# A minibinder at the helix and sheet edge of a Streptomyces ATP-binding protein

The binder covers a patch of an ATP-binding protein from Streptomyces yangpuensis where a helix runs beside the exposed edge of a β-sheet. Hydrophobic side chains line the groove between them, and charged residues sit around the rim. All structures here are computed rather than measured, as is every verdict on how a change affects binding.

Target sequence: MPVSRQQRFPQARASVRAARQFAGDALAEWGVSERRDDIRLCVSELAANAVLHGVPEGREFCVRLSLDEGVLWIEVRDSGPGRPVAERVGPEAQRGRGLWLVTTLADEFHIRGEGVGKSARAGFKTLSG

Starting binder: EKSIFVDPSDKDINEIILAFLDAGLDVVIKRRGNLYEFTVEDDSDEEYQKVIDIIQEVMERNQ

A model of the two together, with the target as the first chain:
């Protein structure tokens, strides 16, 4: 049976660091040391995109980590309809720039646009299995 | 399911992913050497064509 942990985070800058810490704790609990830095970086990038491109203030996003048959999955789901980003910080080249890193570091990247509530999943094969 | 293989820039891949999310599309993305493989899990020709259209539009827009 696969193991998983999930946690909801407010739409705030501090949540990115909190999500990264949450991922580190889950990886430590499951004894996942391979690709640990890459996995934590991808959690940070996906969480940052939820904060920057996510739902209105007062809503949360959910981070779920799971380990299933030697594959570590990250899933980030926002809790409401997607919105055009009203605020863009920094140069336009930084809009969503972390997503290319996820496609580079993960073995698989899945996008799911379910109308209300969008999710992205990144998969990492581990050798500890 | 059908796959598309292209070589978008880092900027283009970011824009493509965001456009897929905004359009409500389901796409699997993998790196294949110097190419990206986009797999459309729905066998609908409409979904596949939407994915192609977005990829082409973003890549042409940024040339």
């Amino acid at each position: 049976m696969p193991v998983s942990r999930q946690q909801r985070f407010p739409q705030a800058r501090a949540s990115v660091r909190a999500a990264r810490q949450f991922a580190g704790d889950a990886l430590a609990e499951w004894g996942v040391s391979e690709r640990r830095d890459d996995i934590r970086l991808c959690v940070s990038e996906l969480a940052a995109n939820a904060v920057l491109h996510g739902v209105p203030e007062g809503r949360e996003f959910c981070v779920r980590l799971s380990l299933d048959e030697g594959v570590l999955w990250i899933e980030v789901r926002d809790s409401g309809p997607g919105r055009p980003v009203a605020e863009r910080v920094g140069p336009e080249a930084q809009r969503g720039r972390g997503l290319w890193l996820v496609t580079t570091l993960a073995d698989e990247f899945h996008i799911r646009g379910e109308g209300v509530g969008k999710s992205a999943r990144a998969g990492f094969k581990t050798l500890s299995g | 399911e059908k796959s598309i293989f292209v070589d978008p820039s880092d900027k283009d891949i970011n824009e493509i992913i965001l456009a897929f999310l905004d359009a409500g599309l389901d796409v699997v993305i993998k790196r294949r050497g110097n190419l990206y493989e986009f797999t459309v899990e729905d066998d609908s020709d409409e979904e596949y064509q939407k994915v192609i259209d977005i990829i082409q539009e973003v890549m042409e827009r940024n040339q």

The binder's first helix lies against target L99, W100, F109 and I111. Its second strand pairs with the sheet edge from target F109 to G113, and Y36 on its third strand reaches target T103.

## The helix over the groove

The first mutant, F20L/E47Y, ranks better than the start and is carried forward. Leucine keeps the phenylalanine's contact with target I111 using less bulk. On the second helix, where E47 has no steady partner, tyrosine hydrogen-bonds to target E114, which binder G24 and D26 also engage. This extension may explain the gain, though neither change is tested alone.

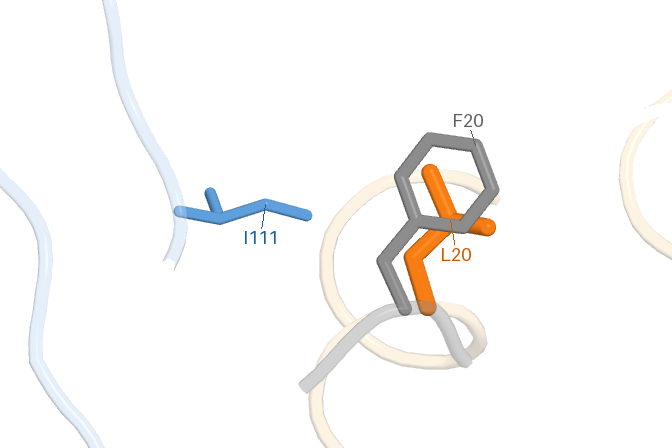
F20L beside target I111, with the old side chain gray, the new one orange and the target blue. These views use one predicted model apiece and draw its polar contacts as dashes; only those that persist from model to model count as bonds in the text.

I13M/L21M brings a further predicted gain and becomes the best design so far. Both helix positions keep their target partners, W100 for residue 13 and I111 and K118 for residue 21. Binder Y36 gains a hydrogen bond to target T104, while G24 and L25 lose backbone pairing. Flexible methionine may fit one or both sites more closely than a branched side chain.

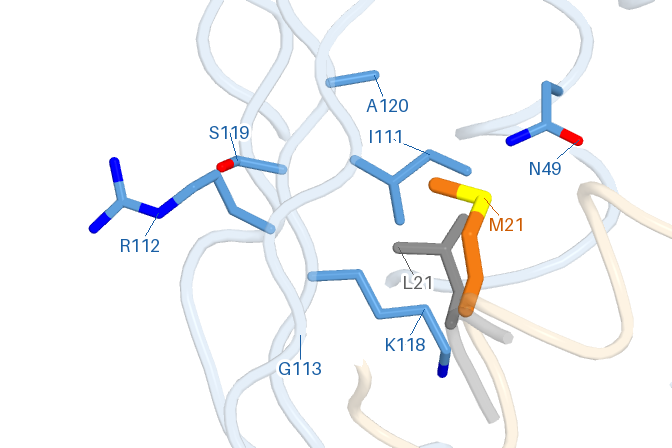
L21M near target I111, K118 and A120.

I17F/L18F is computed to be strongly unfavorable. F17 retains the isoleucine's contacts with target L99, F109 and I111 and adds A120, while F18 keeps target H53 and L99 but loses R95. Binder N14 loses packing and D22 its salt bridge to target K118, suggesting that the rings displace the helix.

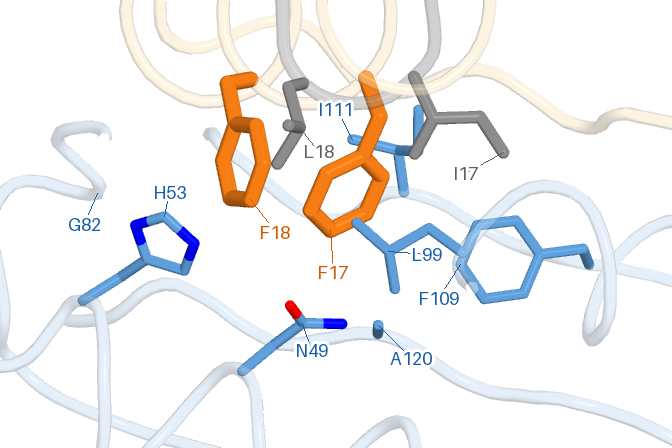
I17F and L18F among target H53, L99, F109 and I111.

L18I/V27S is predicted to be neutral and is not kept. Residue 18 trades target H53 for G96 while staying against R95 and L99. On the strand, serine preserves the valine's backbone bond to target I111, an interaction that needs no particular side chain.

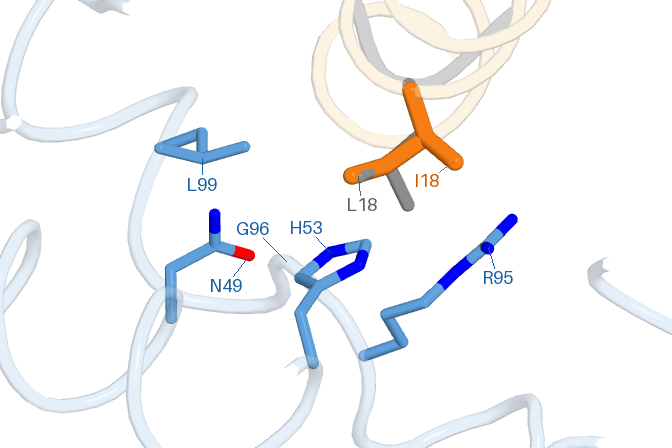
L18I near target H53, R95, G96 and L99.

With D10H/M13F, the predicted loss is large. Both helix residues still touch target W100, and F13 also reaches T103, but binder I17 leaves target I111 and D22 loses its salt bridge. Extra bulk near the tryptophan may disturb the seating farther along the helix.

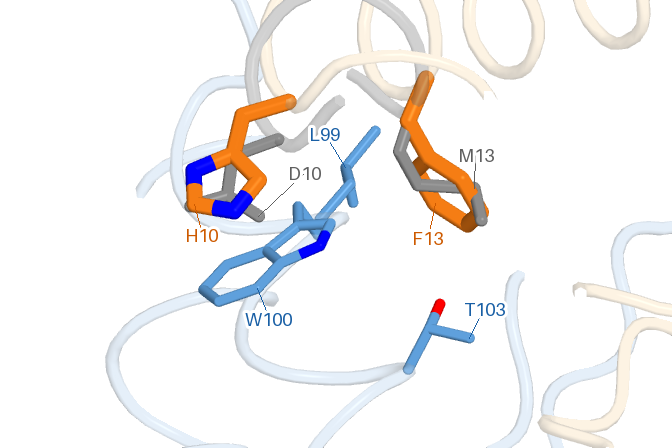
D10H and M13F around target W100 and T103.

## The paired strand and the helix beside it

M21D/V27F ranks worse than the best design so far. Aspartate gives up the methionine's contact with target I111 for salt bridges to R95 and K118, while F27 adds packing against I111. Binder I17 and L18 lose hydrophobic contacts too, and the new charge pairs apparently do not compensate.

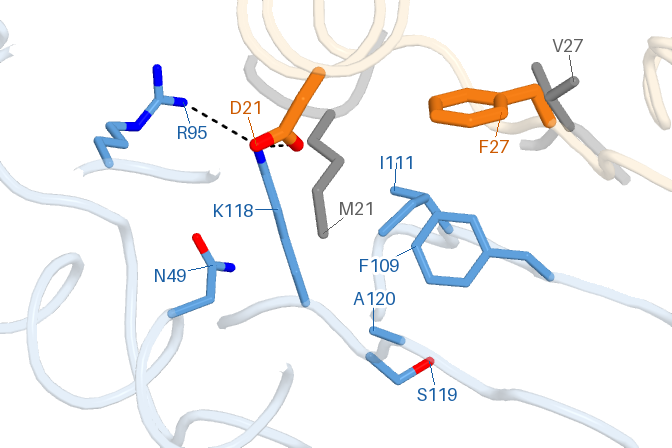
M21D and V27F with target R95, I111 and K118.

M13W/L25M is predicted to be highly deleterious. W13 adds target T103 to the methionine's contact with W100, and strand residue 25, previously at the fringe, forms a backbone bond to target G113. Binder N14 stops packing against W100, so crowding by the indole is a plausible cause.

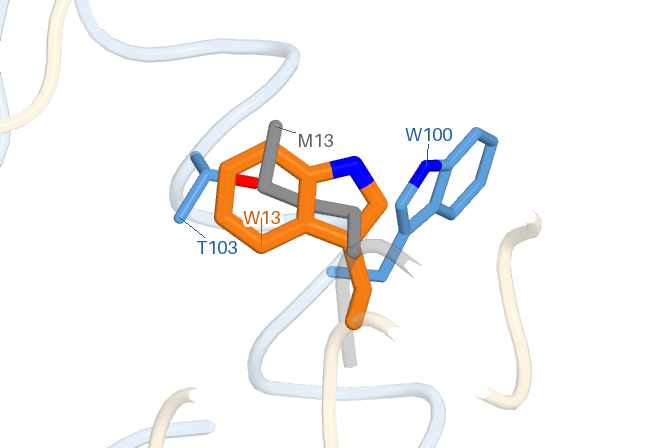
M13W against target W100 and T103.

M13I/I29T ranks far worse, and the mutant cannot be placed reliably on the target. Before the change, M13 touches target W100, and I29 lies against T103 and F109 while pairing with the F109 backbone. Since earlier designs accommodate isoleucine at 13, suspicion falls on the smaller, more polar threonine at 29.

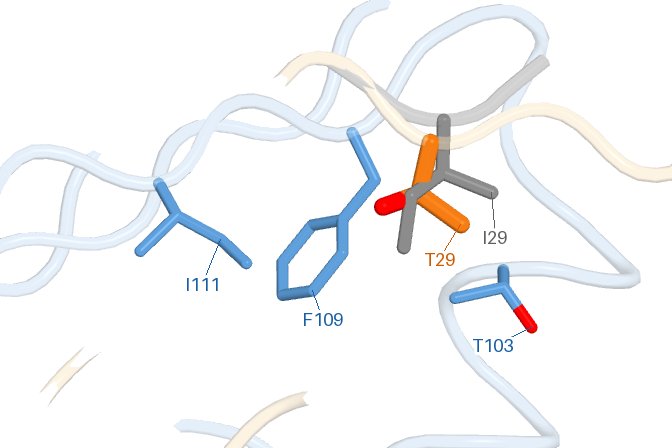
I29T near target T103, F109 and I111.

G24T/V28Q gives a large predicted loss. Loop residue 24 only grazes target G113 in either form, and Q28 keeps the valine's contact with target H110 while adding a hydrogen bond to E108. These contacts do not explain the result; the loop may need glycine's backbone freedom.

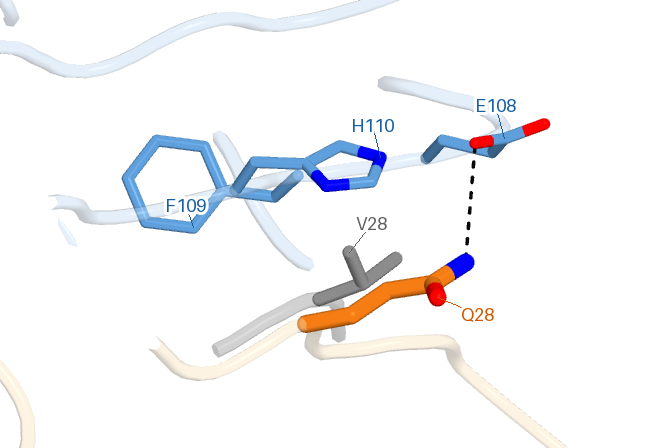
V28Q beside target E108 and H110.

L18Q/L20M is computed to be unfavorable. Glutamine hydrogen-bonds to target N49 and H53 but abandons R95 and L99, and M20 scarcely reaches target I111, where leucine rests. Both changes thin the helix's hydrophobic packing, which probably outweighs the polar gains.

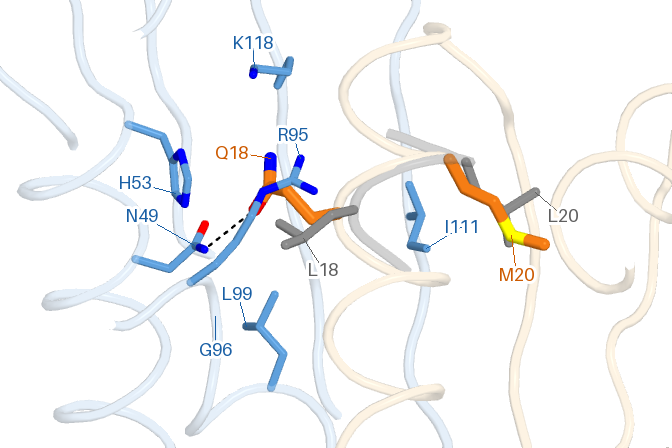
L18Q and L20M with target N49, H53, L99 and I111.

## Polar contacts along the flanks

N14I/D22W also ranks worse. The asparagine hydrogen-bonds to the target backbone at G96, R97, L99 and W100, at the start of the target helix. Isoleucine occupies the site but has no amide to make those bonds. W22 exchanges the salt bridge to target K118 for a glancing contact with A86 and R88, and binder I17 loses F109 and I111. Either change could contribute.

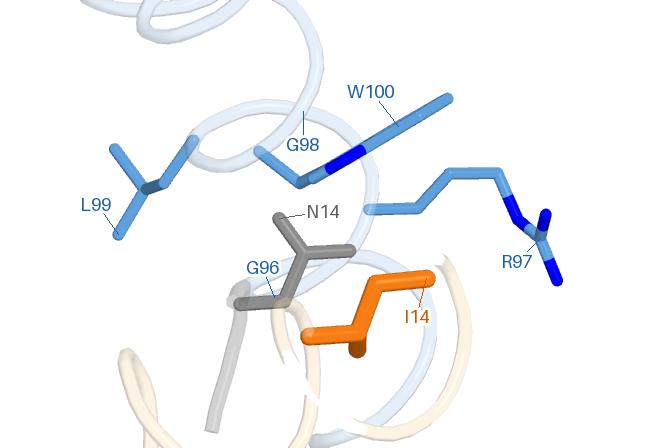
N14I at target G96, R97 and W100.

D10E/D26A is predicted to be beneficial and becomes the best design so far. E10 stays against target W100. A26 still touches target R112 but lacks the aspartate's hydrogen bond to the G113 backbone. Binder L25 regains its pairing with G113, and V27 its packing on target I111, so the strand may settle better, although the two changes cannot be separated.

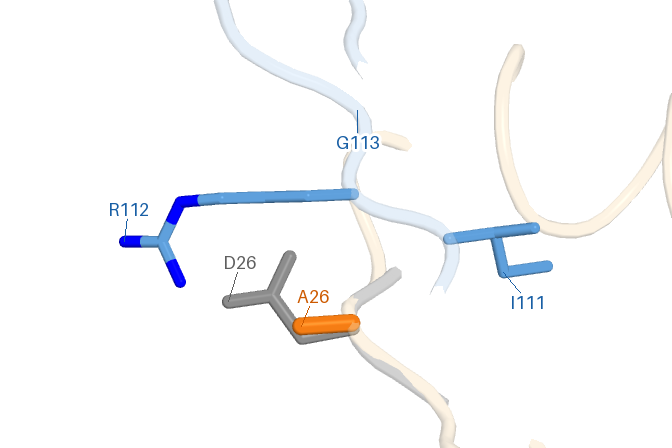
D26A alongside target R112 and G113.

Against this design, M13Y/R31H is computed to be very unfavorable. Tyrosine keeps target W100 and T103, adds L99 and hydrogen-bonds to T103, yet binder I17 loses target F109. H31 lacks the arginine's bond to the target T104 backbone. Every aromatic tried at 13 accompanies a large predicted loss, which suggests limited room, though each comes with a second change.

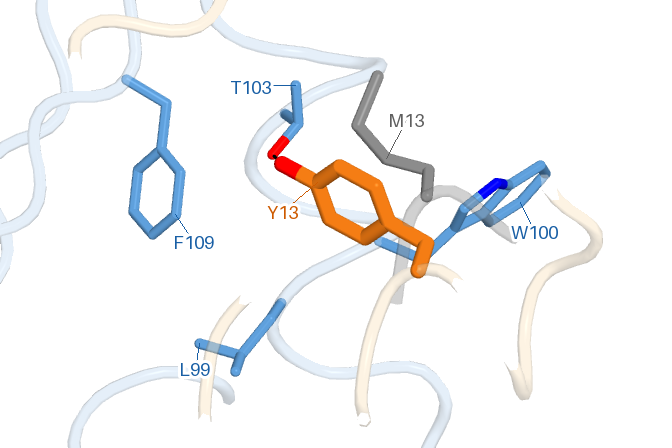
M13Y among target L99, W100 and T103.

K30R/R31K leaves the ranking essentially unchanged and is set aside. R30 adds a salt bridge to the lysine's packing against target E108, while K31 loses the bond to target T104. These effects at the strand's end may cancel, or both may be small.

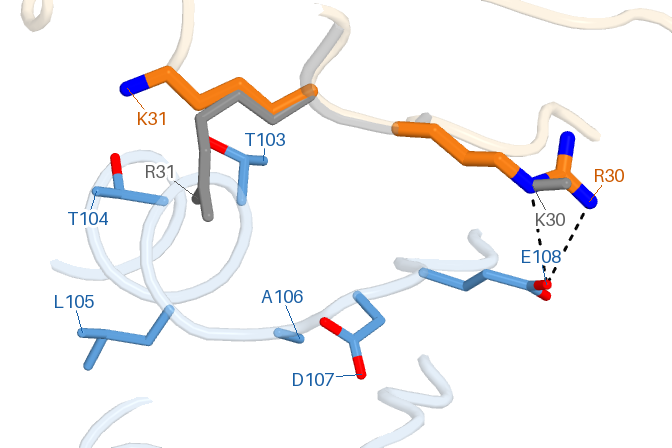
K30R and R31K near target T104 and E108.

I17M/D22N is predicted to be deleterious. Methionine keeps the isoleucine's groove partners and adds target T103, but neighboring binder M13 and L18 lose packing. N22 replaces salt bridges to target R95 and K118 with a hydrogen bond to K118. The cost could lie in the altered shape, the missing charge or both.

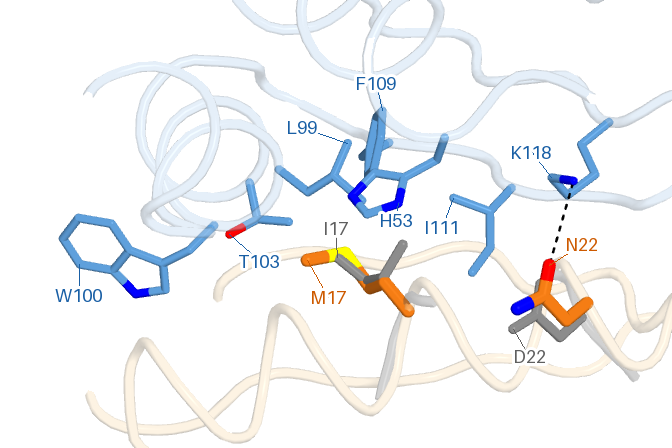
I17M and D22N with target L99, T103, F109 and K118.

E10I/D22E ranks about level with the best design so far and is not adopted. I10 touches target R97 as well as W100, while E22 leaves both R95 and K118 and merely brushes target P84. Those salt bridges therefore seem dispensable, unless the isoleucine offsets their loss.

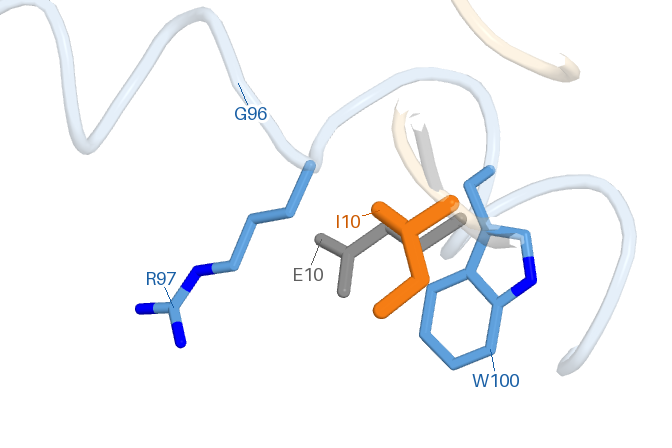
E10I beside target R97 and W100.

R31P/Y36W carries a predicted loss. Both positions give up hydrogen bonds to target T104, although W36 rests against T103 and T104, and binder I29 loses T103. Proline, with its constrained backbone, may also distort the end of the strand.

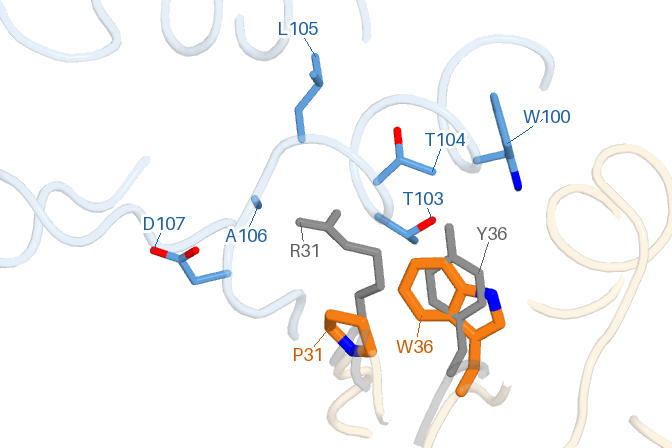
R31P and Y36W around target T103, T104 and D107.

## The whole interface

The best design overall combines D10E/I13M/F20L/L21M/D26A/E47Y. It ranks far better than the start, and its interface is predicted with confidence.

Final binder: EKSIFVDPSEKDMNEIILALMDAGLAVVIKRRGNLYEFTVEDDSDEYYQKVIDIIQEVMERNQ

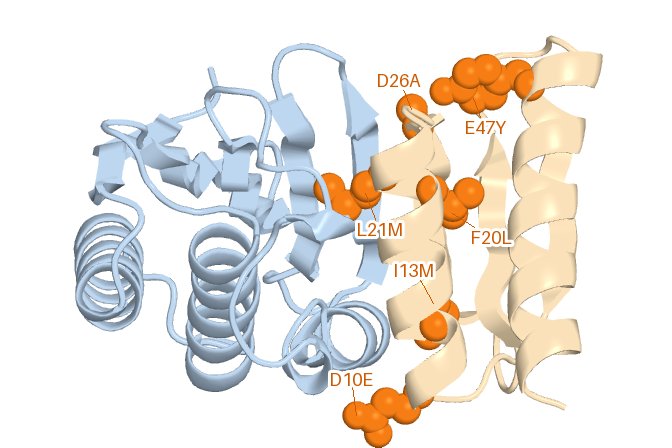
The final complex, with the target pale blue, the binder pale orange and side chains that differ from the start as orange spheres.

The predictions favor a binder that extends the target's sheet and fills the adjacent groove with aliphatic side chains. Binder residues 25, 27 and 29 pair with target G113, I111 and F109, with a hydrophobic I29 against T103 and F109 and a small alanine sufficient at 26. On the helix, the preferred arrangement places M13 on target W100, I17 between L99, F109 and I111, leucine or isoleucine at 18 on L99, and L20 and M21 on I111.

Around this core, the predictions support keeping binder N14 at the start of the target helix, an acidic residue at 22, glycine at 24 and Y36 beside target T104, while positions 10 and 30 appear more permissive. They disfavor aromatics at 13, paired phenylalanines at 17 and 18, and polar replacements at 18, 21 or 29, with the caveat that every change is assessed alongside another. New hydrogen bonds or salt bridges generally bring no predicted benefit when they come at the expense of packing in the groove.